# Interface mutations in a minibinder against NusB

A phenylalanine on a helix of the transcription antitermination protein NusB stands out in this binding site, where four side chains of a 64-residue minibinder gather around it. All structures and binding effects described here are computed, not measured.

Target sequence: MLKAQLNTKSISRIAAIQTMYQYEDGENDIDIETLLLKLIDFYKNEDIKSDYELDSKSKLKPRPSYNHLKELVKFSHENLEEIDAIIETHLTKEWTLQKMPKLLTATLRVAICEIKYFPETPRKVIINEYTDIASDMLDEGEIGFVNSVLDHYSTKKI

Starting binder: MLTREELKRRIEAIIEALDQGEDIREAFEVVFDPEEAKKMSRGQQRFFLRAALFDLYTELDELD

This is the structural model for those sequences.
């Protein structure tokens, strides 16, 4: 599988998904800001190792936009109840948030957050980015669900 | 409870798997059942390996 290129915002989106995923894990019992700072340090240490190994490897692992990462996590967390309520409107009676795979849930949480709270980025761009992320990291049924939820928000009615 | 040495071994295996993507057998044995790993896309593998790496660094720091 070839990725033509990843930019800093795409990496920020994946890192925000990781943050929300690990926050829900619950084993750390850590507040979201502390977790985010640890993840930022984690990504910065990876950047140092990339620079040490070779120039070609440093180009293959672009850095997240740490400001964009922080904003995605902050707004996802601050608006989590509203975001989860939106996800729940798309679930059938057979599904609950508690039954959803954690990675699917984290992906939807960050995607909906960016659609609703980051109007500077066109919604079509956001939807395409999270569709690409889902295609890379989720299975076919989960990809379909992400597409269905995000298509609902492709219009300005909501 | 994992020792500092075992944590470092697992961290090194995961870093190697993330850098190369070819020789990830040790990372699978640490993080995934081999049967589950066969069902995962490379994107899923990368995500879960990175998440496990973060957890191992956190655990290592707590050993101080």
């Amino acid at each position: 599988m070839l990725k033509a290129q990843l930019n800093t915002k795409s990496i920020s989106r994946i890192a925000a998904i990781q943050t929300m995923y690990q926050y829900e894990d619950g084993e750390n019992d850590i507040d979201i800001e502390t977790l985010l700072l640890k993840l930022i340090d984690f990504y910065k240490n990876e950047d140092i190792k990339s620079d040490y190994e070779l120039d070609s490897k440093s180009k293959l692992k672009p850095r997240p936009s740490y400001n964009h990462l922080k904003e995605l996590v902050k707004f996802s967390h601050e608006n989590l109840e509203e975001i989860d309520a939106i996800i729940e409107t798309h679930l059938t009676k057979e599904w609950t948030l508690q039954k959803m795979p954690k990675l699917l849930t984290a992906t939807l949480r960050v995607a909906i957050c960016e659609i609703k709270y980051f109007p500077e980025t066109p919604r079509k761009v956001i939807i395409n980015e999270y569709t690409d992320i889902a295609s890379d990291m989720l299975d076919e049924g989960e990809i379909g669900f992400v597409n269905s939820v995000l298509d609902h928000y492709s219009t300005k009615k909501i | 409870m994992l020792t500092r040495e075992e944590l470092k071994r697992r961290i090194e295996a995961i870093i190697e798997a993330l850098d190369q993507g070819e020789d990830i057998r040790e990372a699978f044995e640490v993080v995934f059942d081999p049967e589950e790993a066969k069902k995962m896309s490379r994107g899923q593998q990368r995500f879960f390996l990175r998440a496990a790496l973060f957890d191992l660094y956190t655990e290592l720091d707590e050993l101080d």

That phenylalanine, target F42, meets R50, L53, F54 and Y57 on the binder's fourth helix. Earlier in the same helix, binder F47 and F48 lie against target Y21 and L103. Each variant is built on the current lead, initially the starting binder, and its mutations carry forward only if it takes the lead.

## L18V+F47D+F48Y+Y57F

For predicted binding to NusB, L18V+F47D+F48Y+Y57F is very harmful. The variant has no reliable bound structure. In the starting binder, F47 rests against target Q18, Y21, L103 and M137, and an aspartate would bring a charge into this largely nonpolar patch. Y57F also removes the hydroxyl available to hydrogen-bond with target K49. Burying a charge is the likelier problem, although the mutations are not separated.

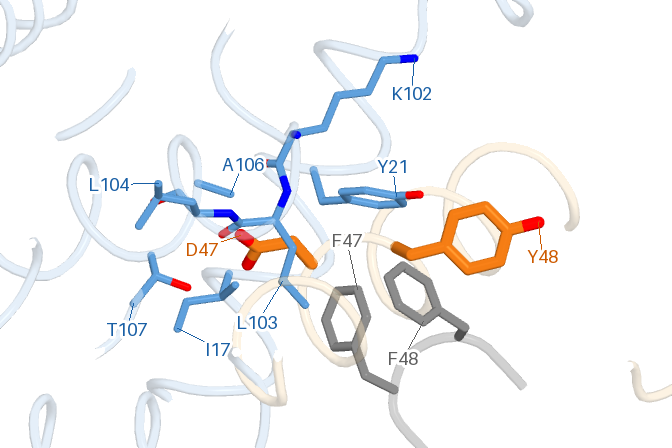
F47D+F48Y, overlaid on the earlier pose near target Y21 and L103, with old side chains gray, new ones orange and target residues blue. These views use one predicted model apiece and draw its polar contacts as dashes; the description keeps to bonds found in a majority of the models.

## S41N+Y57K+T58Q

Versus the current lead, S41N+Y57K+T58Q is predicted to bind better, and it takes the lead. Binder K57 still lies along target F42 and trades the tyrosine's hydrogen bond to target K49 for a salt bridge with target D47. Binder Q58 reaches and hydrogen-bonds to target K38, where the shorter threonine makes no lasting contact. The hydrogen bond from binder position 41 moves along the target backbone from D136 to L138. Any of these may contribute.

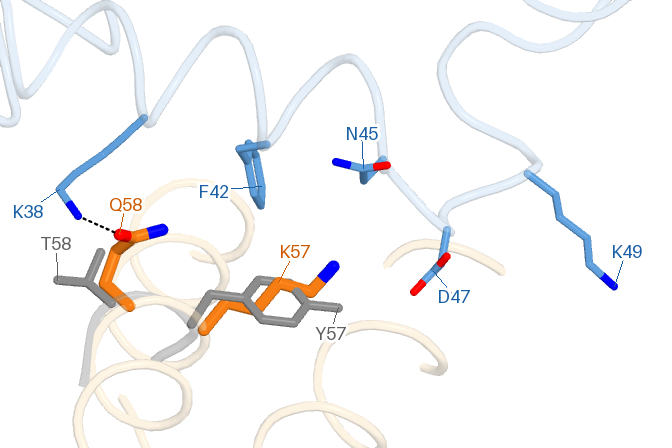
Y57K+T58Q beside target K38, F42, D47 and K49.

## L18F+F48W+Q58M

Computed against the current lead, L18F+F48W+Q58M is strongly negative for binding. All three side chains keep their neighbors, but methionine cannot reproduce the glutamine's hydrogen bond to target K38. Binder N41 also loses its bond to target L138, and binder F47 leaves target I17. The bulkier tryptophan may be displacing the helix at target Y21 and L103.

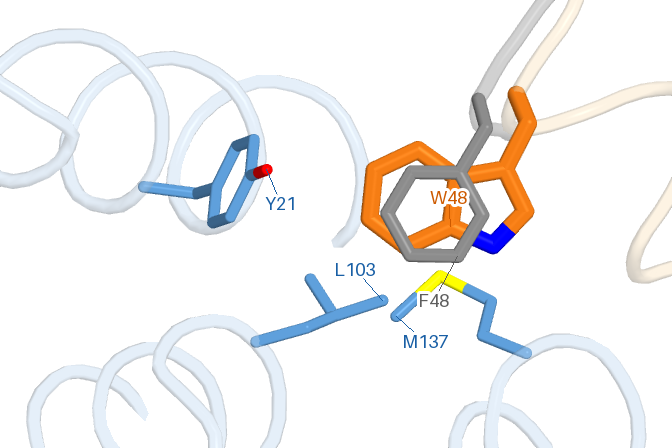
F48W beside target Y21, L103 and M137.

## R46Q+A51L+F54W+K57I

For modelled binding, R46Q+A51L+F54W+K57I is severely damaging. No dependable complex emerges. In the current lead, F54 fits among target Q22, L35, K38, L39 and F42, a space that tryptophan may overfill. Isoleucine at binder position 57 also cannot form the salt bridge to target D47.

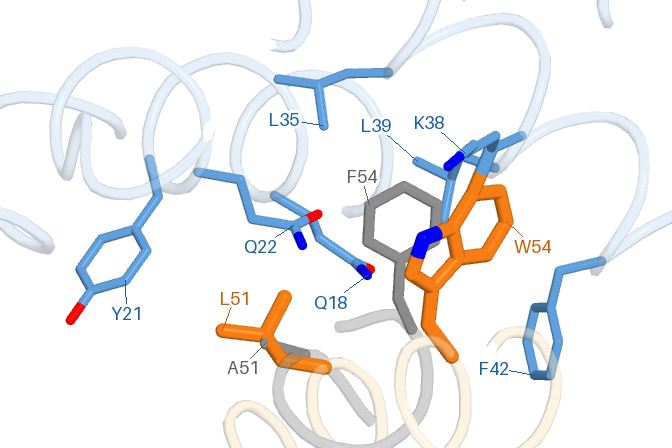
F54W+A51L among target Y21, Q22, L35, L39 and F42.

## I15R+F47L+L53M

Relative to the current lead, I15R+F47L+L53M is expected to bind far worse. Its placement on NusB is uncertain. The ring of binder F47 spans target I17, Q18, Y21, L103 and M137, and leucine, though hydrophobic, may lack the size and flat face to replace it. Changing binder L53, which touches target F42, could add to the loss.

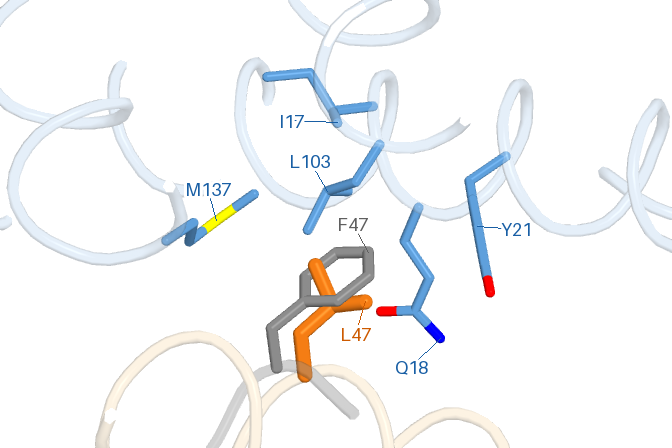
F47L among target I17, Q18, Y21, L103 and M137.

## I15Y+L18W+F47N+K57Q

The computed outcome of I15Y+L18W+F47N+K57Q is strongly negative for binding. There is no trustworthy pose to inspect. Asparagine is plausibly too small and polar for the pocket around binder F47, while K57Q removes the charge that pairs with target D47.

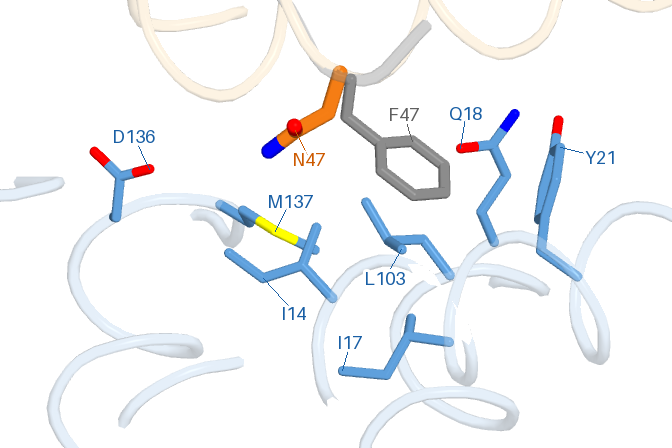
F47N, overlaid on the earlier pose near target I17, Y21, L103 and M137.

## L18H+Q44M+F47L+R50I

For predicted binding, L18H+Q44M+F47L+R50I is highly detrimental. This variant also fails to settle into a credible complex. It gives up the aromatic ring of binder F47 together with binder R50, which lies on target F42 and pairs with target E46. Weakening both patches at once is a reasonable explanation.

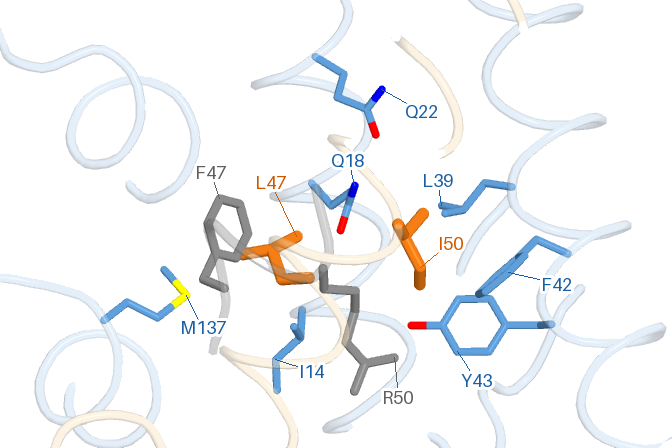
F47L+R50I near target Q18, F42, Y43 and M137.

## M1H+Q20T+Q44K+A51V

Versus the current lead, M1H+Q20T+Q44K+A51V is predicted to bind better, and all four mutations carry forward. Binder K44 lays its carbon chain against target L103 and M137 and forms salt bridges with target D139 and E142, which neutral glutamine cannot do. Binder V51 covers target Q18, Y21 and Q22, where alanine reaches only Q22. Together these probably outweigh the lost bridge between binder K57 and target D47. Binder positions 1 and 20 stay off the interface.

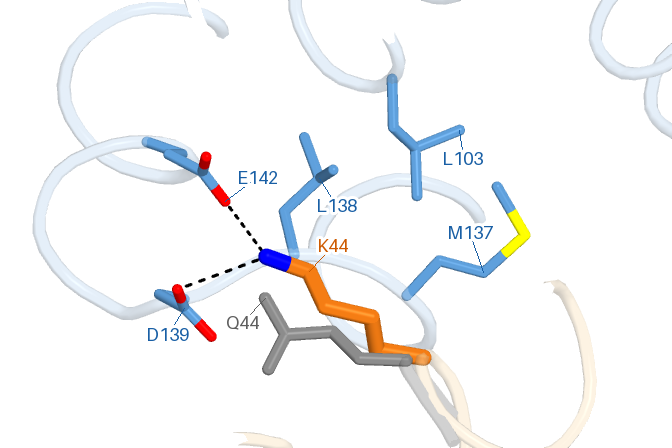
Q44K beside target L103, M137, D139 and E142.

## E16Y+K39F+F48L

Computed against the current lead, E16Y+K39F+F48L is about flat for binding and is not retained. Binder L48 keeps contact with target Y21 but loses target L103, and neither new aromatic residue engages NusB. Position 48 therefore seems able to do without a ring.

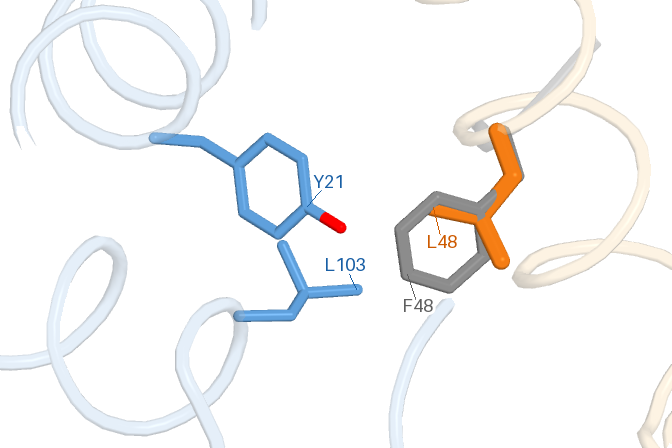
F48L beside target Y21 and L103.

## E16Y+L18M+R50W+K57Y

For modelled binding, E16Y+L18M+R50W+K57Y is harmful. Binder W50 gains hydrogen bonds to target Q18 and Y43, and binder Y57 gains one to target E46, so the new contacts do not explain the decline. Possible costs are the removal of two positive charges near acidic target residues and the separation of binder F47 from target I17.

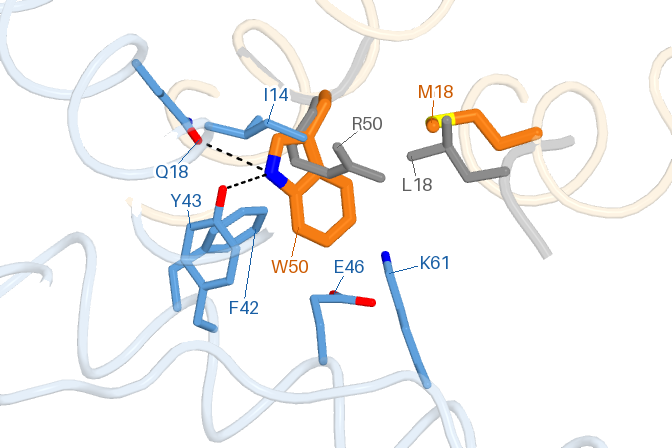
R50W+L18M near target Q18, F42, Y43 and E46.

## N41K+V51K+Q58W

N41K+V51K+Q58W is expected to bind about as well as the current lead, which stays in place. Binder K41 adds a salt bridge to target E140, and binder W58 exchanges a hydrogen bond for packing against target I30, L35 and K38. However, binder position 51 loses target Q18, binder K44 loses target E142, and binder R50 loses target Q18 and Y43. Gains and losses appear to cancel.

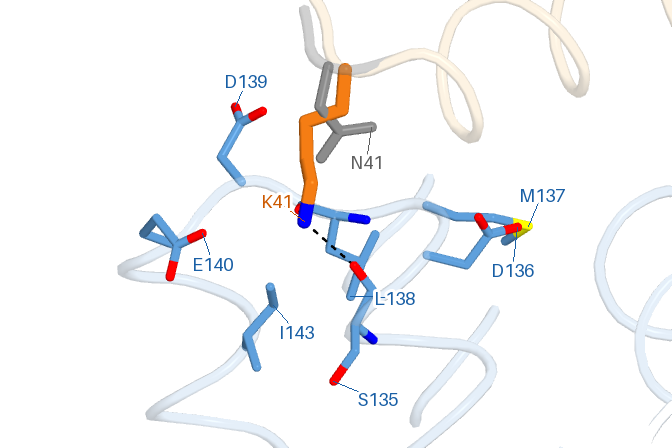
N41K near target S135, L138 and E140.

## K44R+F48W+R50M+D55H

The computed effect of K44R+F48W+R50M+D55H on binding is strongly negative. Binder R44 preserves both salt bridges, but neither it nor W48 rests on target L103. Binder H55 only grazes target Q22, losing the aspartate's hydrogen bond, while binder F47 and F54 each lose a neighbor. The larger side chains may keep the helix from seating closely.

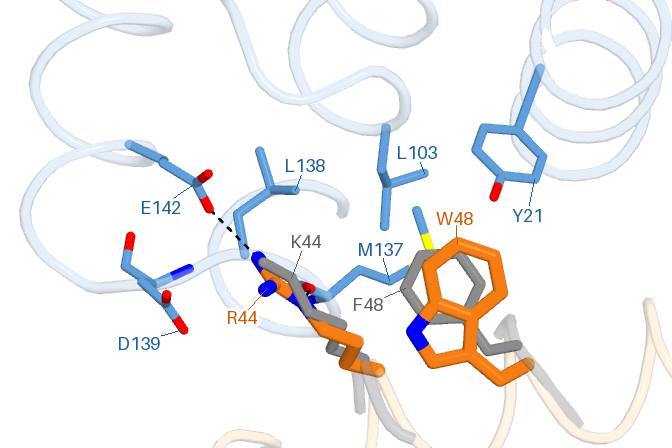
K44R+F48W near target Y21, L103, D139 and E142.

## A13L+F28A+D33G+D61K

For predicted binding, A13L+F28A+D33G+D61K is beneficial, and this variant becomes the current lead. Binder K61 forms a salt bridge with target D41, which the original aspartate would tend to repel. This is the only new contact and the simplest explanation, but the other three mutations could act through the binder's own fold.

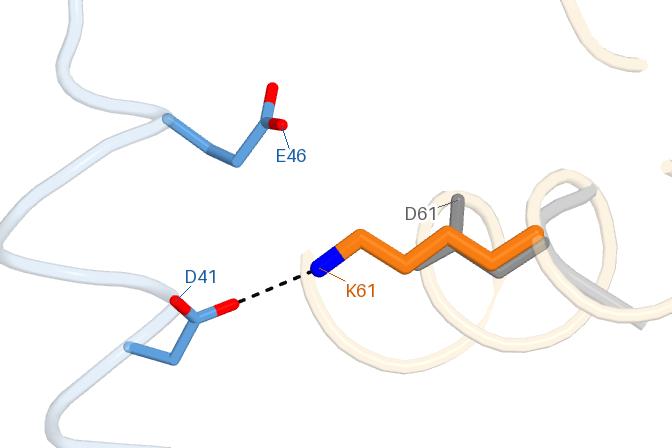
D61K near target D41 and E46.

## F48I+V51M+L53Y

Versus the current lead, F48I+V51M+L53Y is predicted to bind far worse. Binder I48 loses target L103 and scarcely reaches target Y21. Binder M51 keeps the valine's neighbors and binder Y53 adds a hydrogen bond to target E46, yet the salt bridges from binder D19 to target K61 and from binder R46 to target D136 disappear. Since leucine appears tolerated at position 48, isoleucine's branching or the added bulk at 51 and 53 may be responsible.

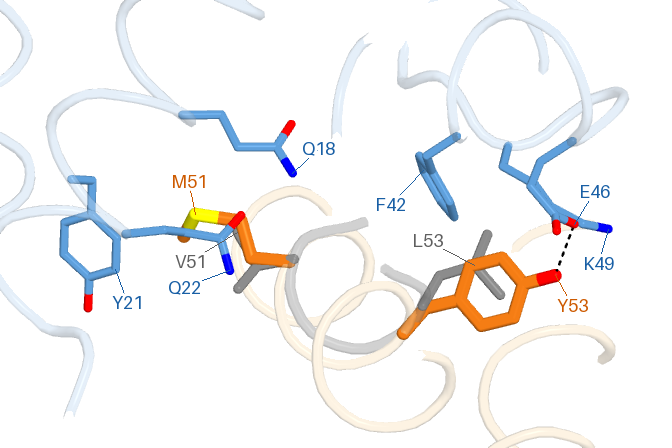
V51M+L53Y near target Y21, Q22, F42 and E46.

## I15L+R46T+F47I

Computed against the current lead, I15L+R46T+F47I is strongly negative for binding. Of the phenylalanine's partners, binder I47 retains only target M137, and binder T46 cannot bridge to target D136. Farther along the helix, binder R50 and D55 lose their contacts too, suggesting that an underfilled pocket loosens the wider interface.

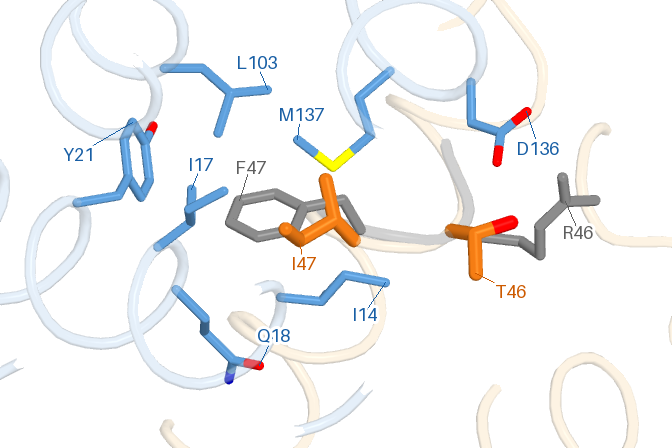
F47I+R46T near target I17, Y21, L103, D136 and M137.

## L18V+F48L+R50Y+K61P

For modelled binding, L18V+F48L+R50Y+K61P is detrimental. Proline at binder position 61 removes the salt bridge to target D41 and may fray the helix end. Binder Y50 keeps target F42 but loses target Y43, and binder K44 loses target M137 and D139. F48L appears earlier in a neutral variant, so the mutations at 50 and 61 are the likelier causes.

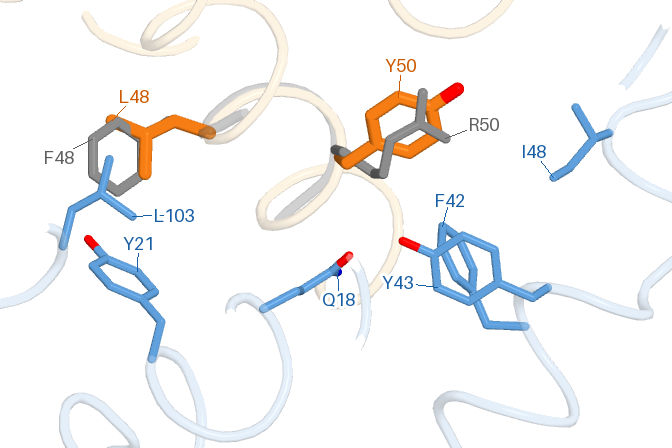
R50Y+F48L near target Y21, F42, Y43 and L103.

## F47D+F54L+D55N

Relative to the current lead, F47D+F54L+D55N is expected to bind far worse. No convincing bound arrangement is found. Both extensively packed binder phenylalanines are replaced, one by a charge and one by a smaller hydrophobe, which probably strips the interface of its core. D55N may also weaken the hydrogen bond to target Q22.

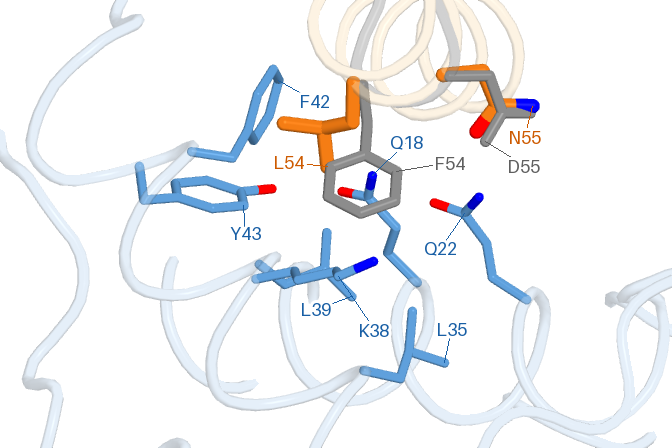
F54L+D55N, overlaid on the earlier pose near target Q22, L35, L39 and F42.

## G43R+R46V+R50L+K61Y

The computed outcome of G43R+R46V+R50L+K61Y is strongly negative for binding. The binder shifts on NusB, losing its salt bridges to target D41, D136 and E142, and binder L50 does not reach target Y43. Binder R43 presses against target D136, where glycine takes almost no room. Crowding and lost charge pairs may both contribute.

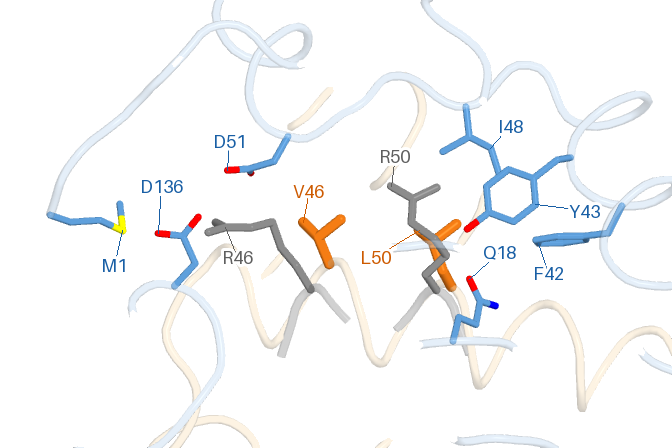
R50L+R46V near target F42, Y43 and D136.

## The resulting binder

The best design is the A13L+F28A+D33G+D61K variant, which inherits S41N+Y57K+T58Q and M1H+Q20T+Q44K+A51V. It is predicted to bind far better than the starting binder, and its interface is modelled with confidence.

Final sequence: HLTREELKRRIELIIEALDTGEDIREAAEVVFGPEEAKKMNRGKQRFFLRVALFDLKQELKELD

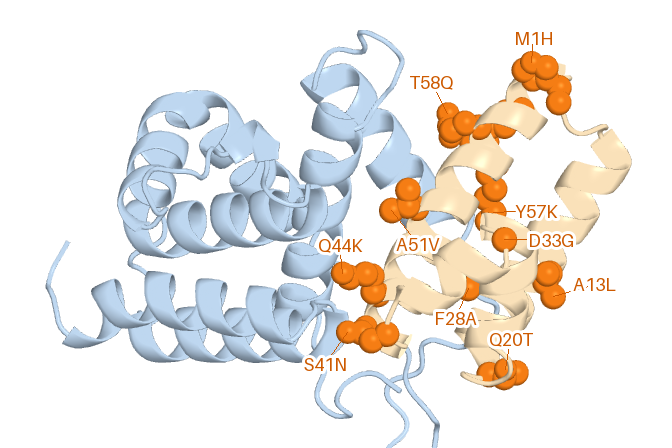
The final complex, with NusB pale blue, the binder pale orange and side chains that differ from the start shown as orange spheres.

## What the predictions favor against NusB

The predictions favor a helix anchored by two phenylalanines: binder F47 among target I17, Q18, Y21, L103 and M137, and binder F54 among target Q22, L35, K38, L39 and F42. Every variant replacing either fares far worse, although each carries other mutations. Between the anchors, the favored design places a compact valine at 51 and phenylalanine at 48, where leucine also seems acceptable. Binder R50, L53 and K57 cover target F42, and binder D55 hydrogen-bonds to target Q22.

Around this core, the predictions favor long, positively charged side chains facing acidic residues: binder K44 at target D139 and E142, binder R46 at target D136, and binder K61 at target D41. They disfavor variants with aliphatic or polar residues at binder position 47, tryptophan at 48, or a replacement for the arginine at 46 or 50. Extra hydrogen bonds from bulky side chains do not appear to help when existing packing and salt bridges are disturbed.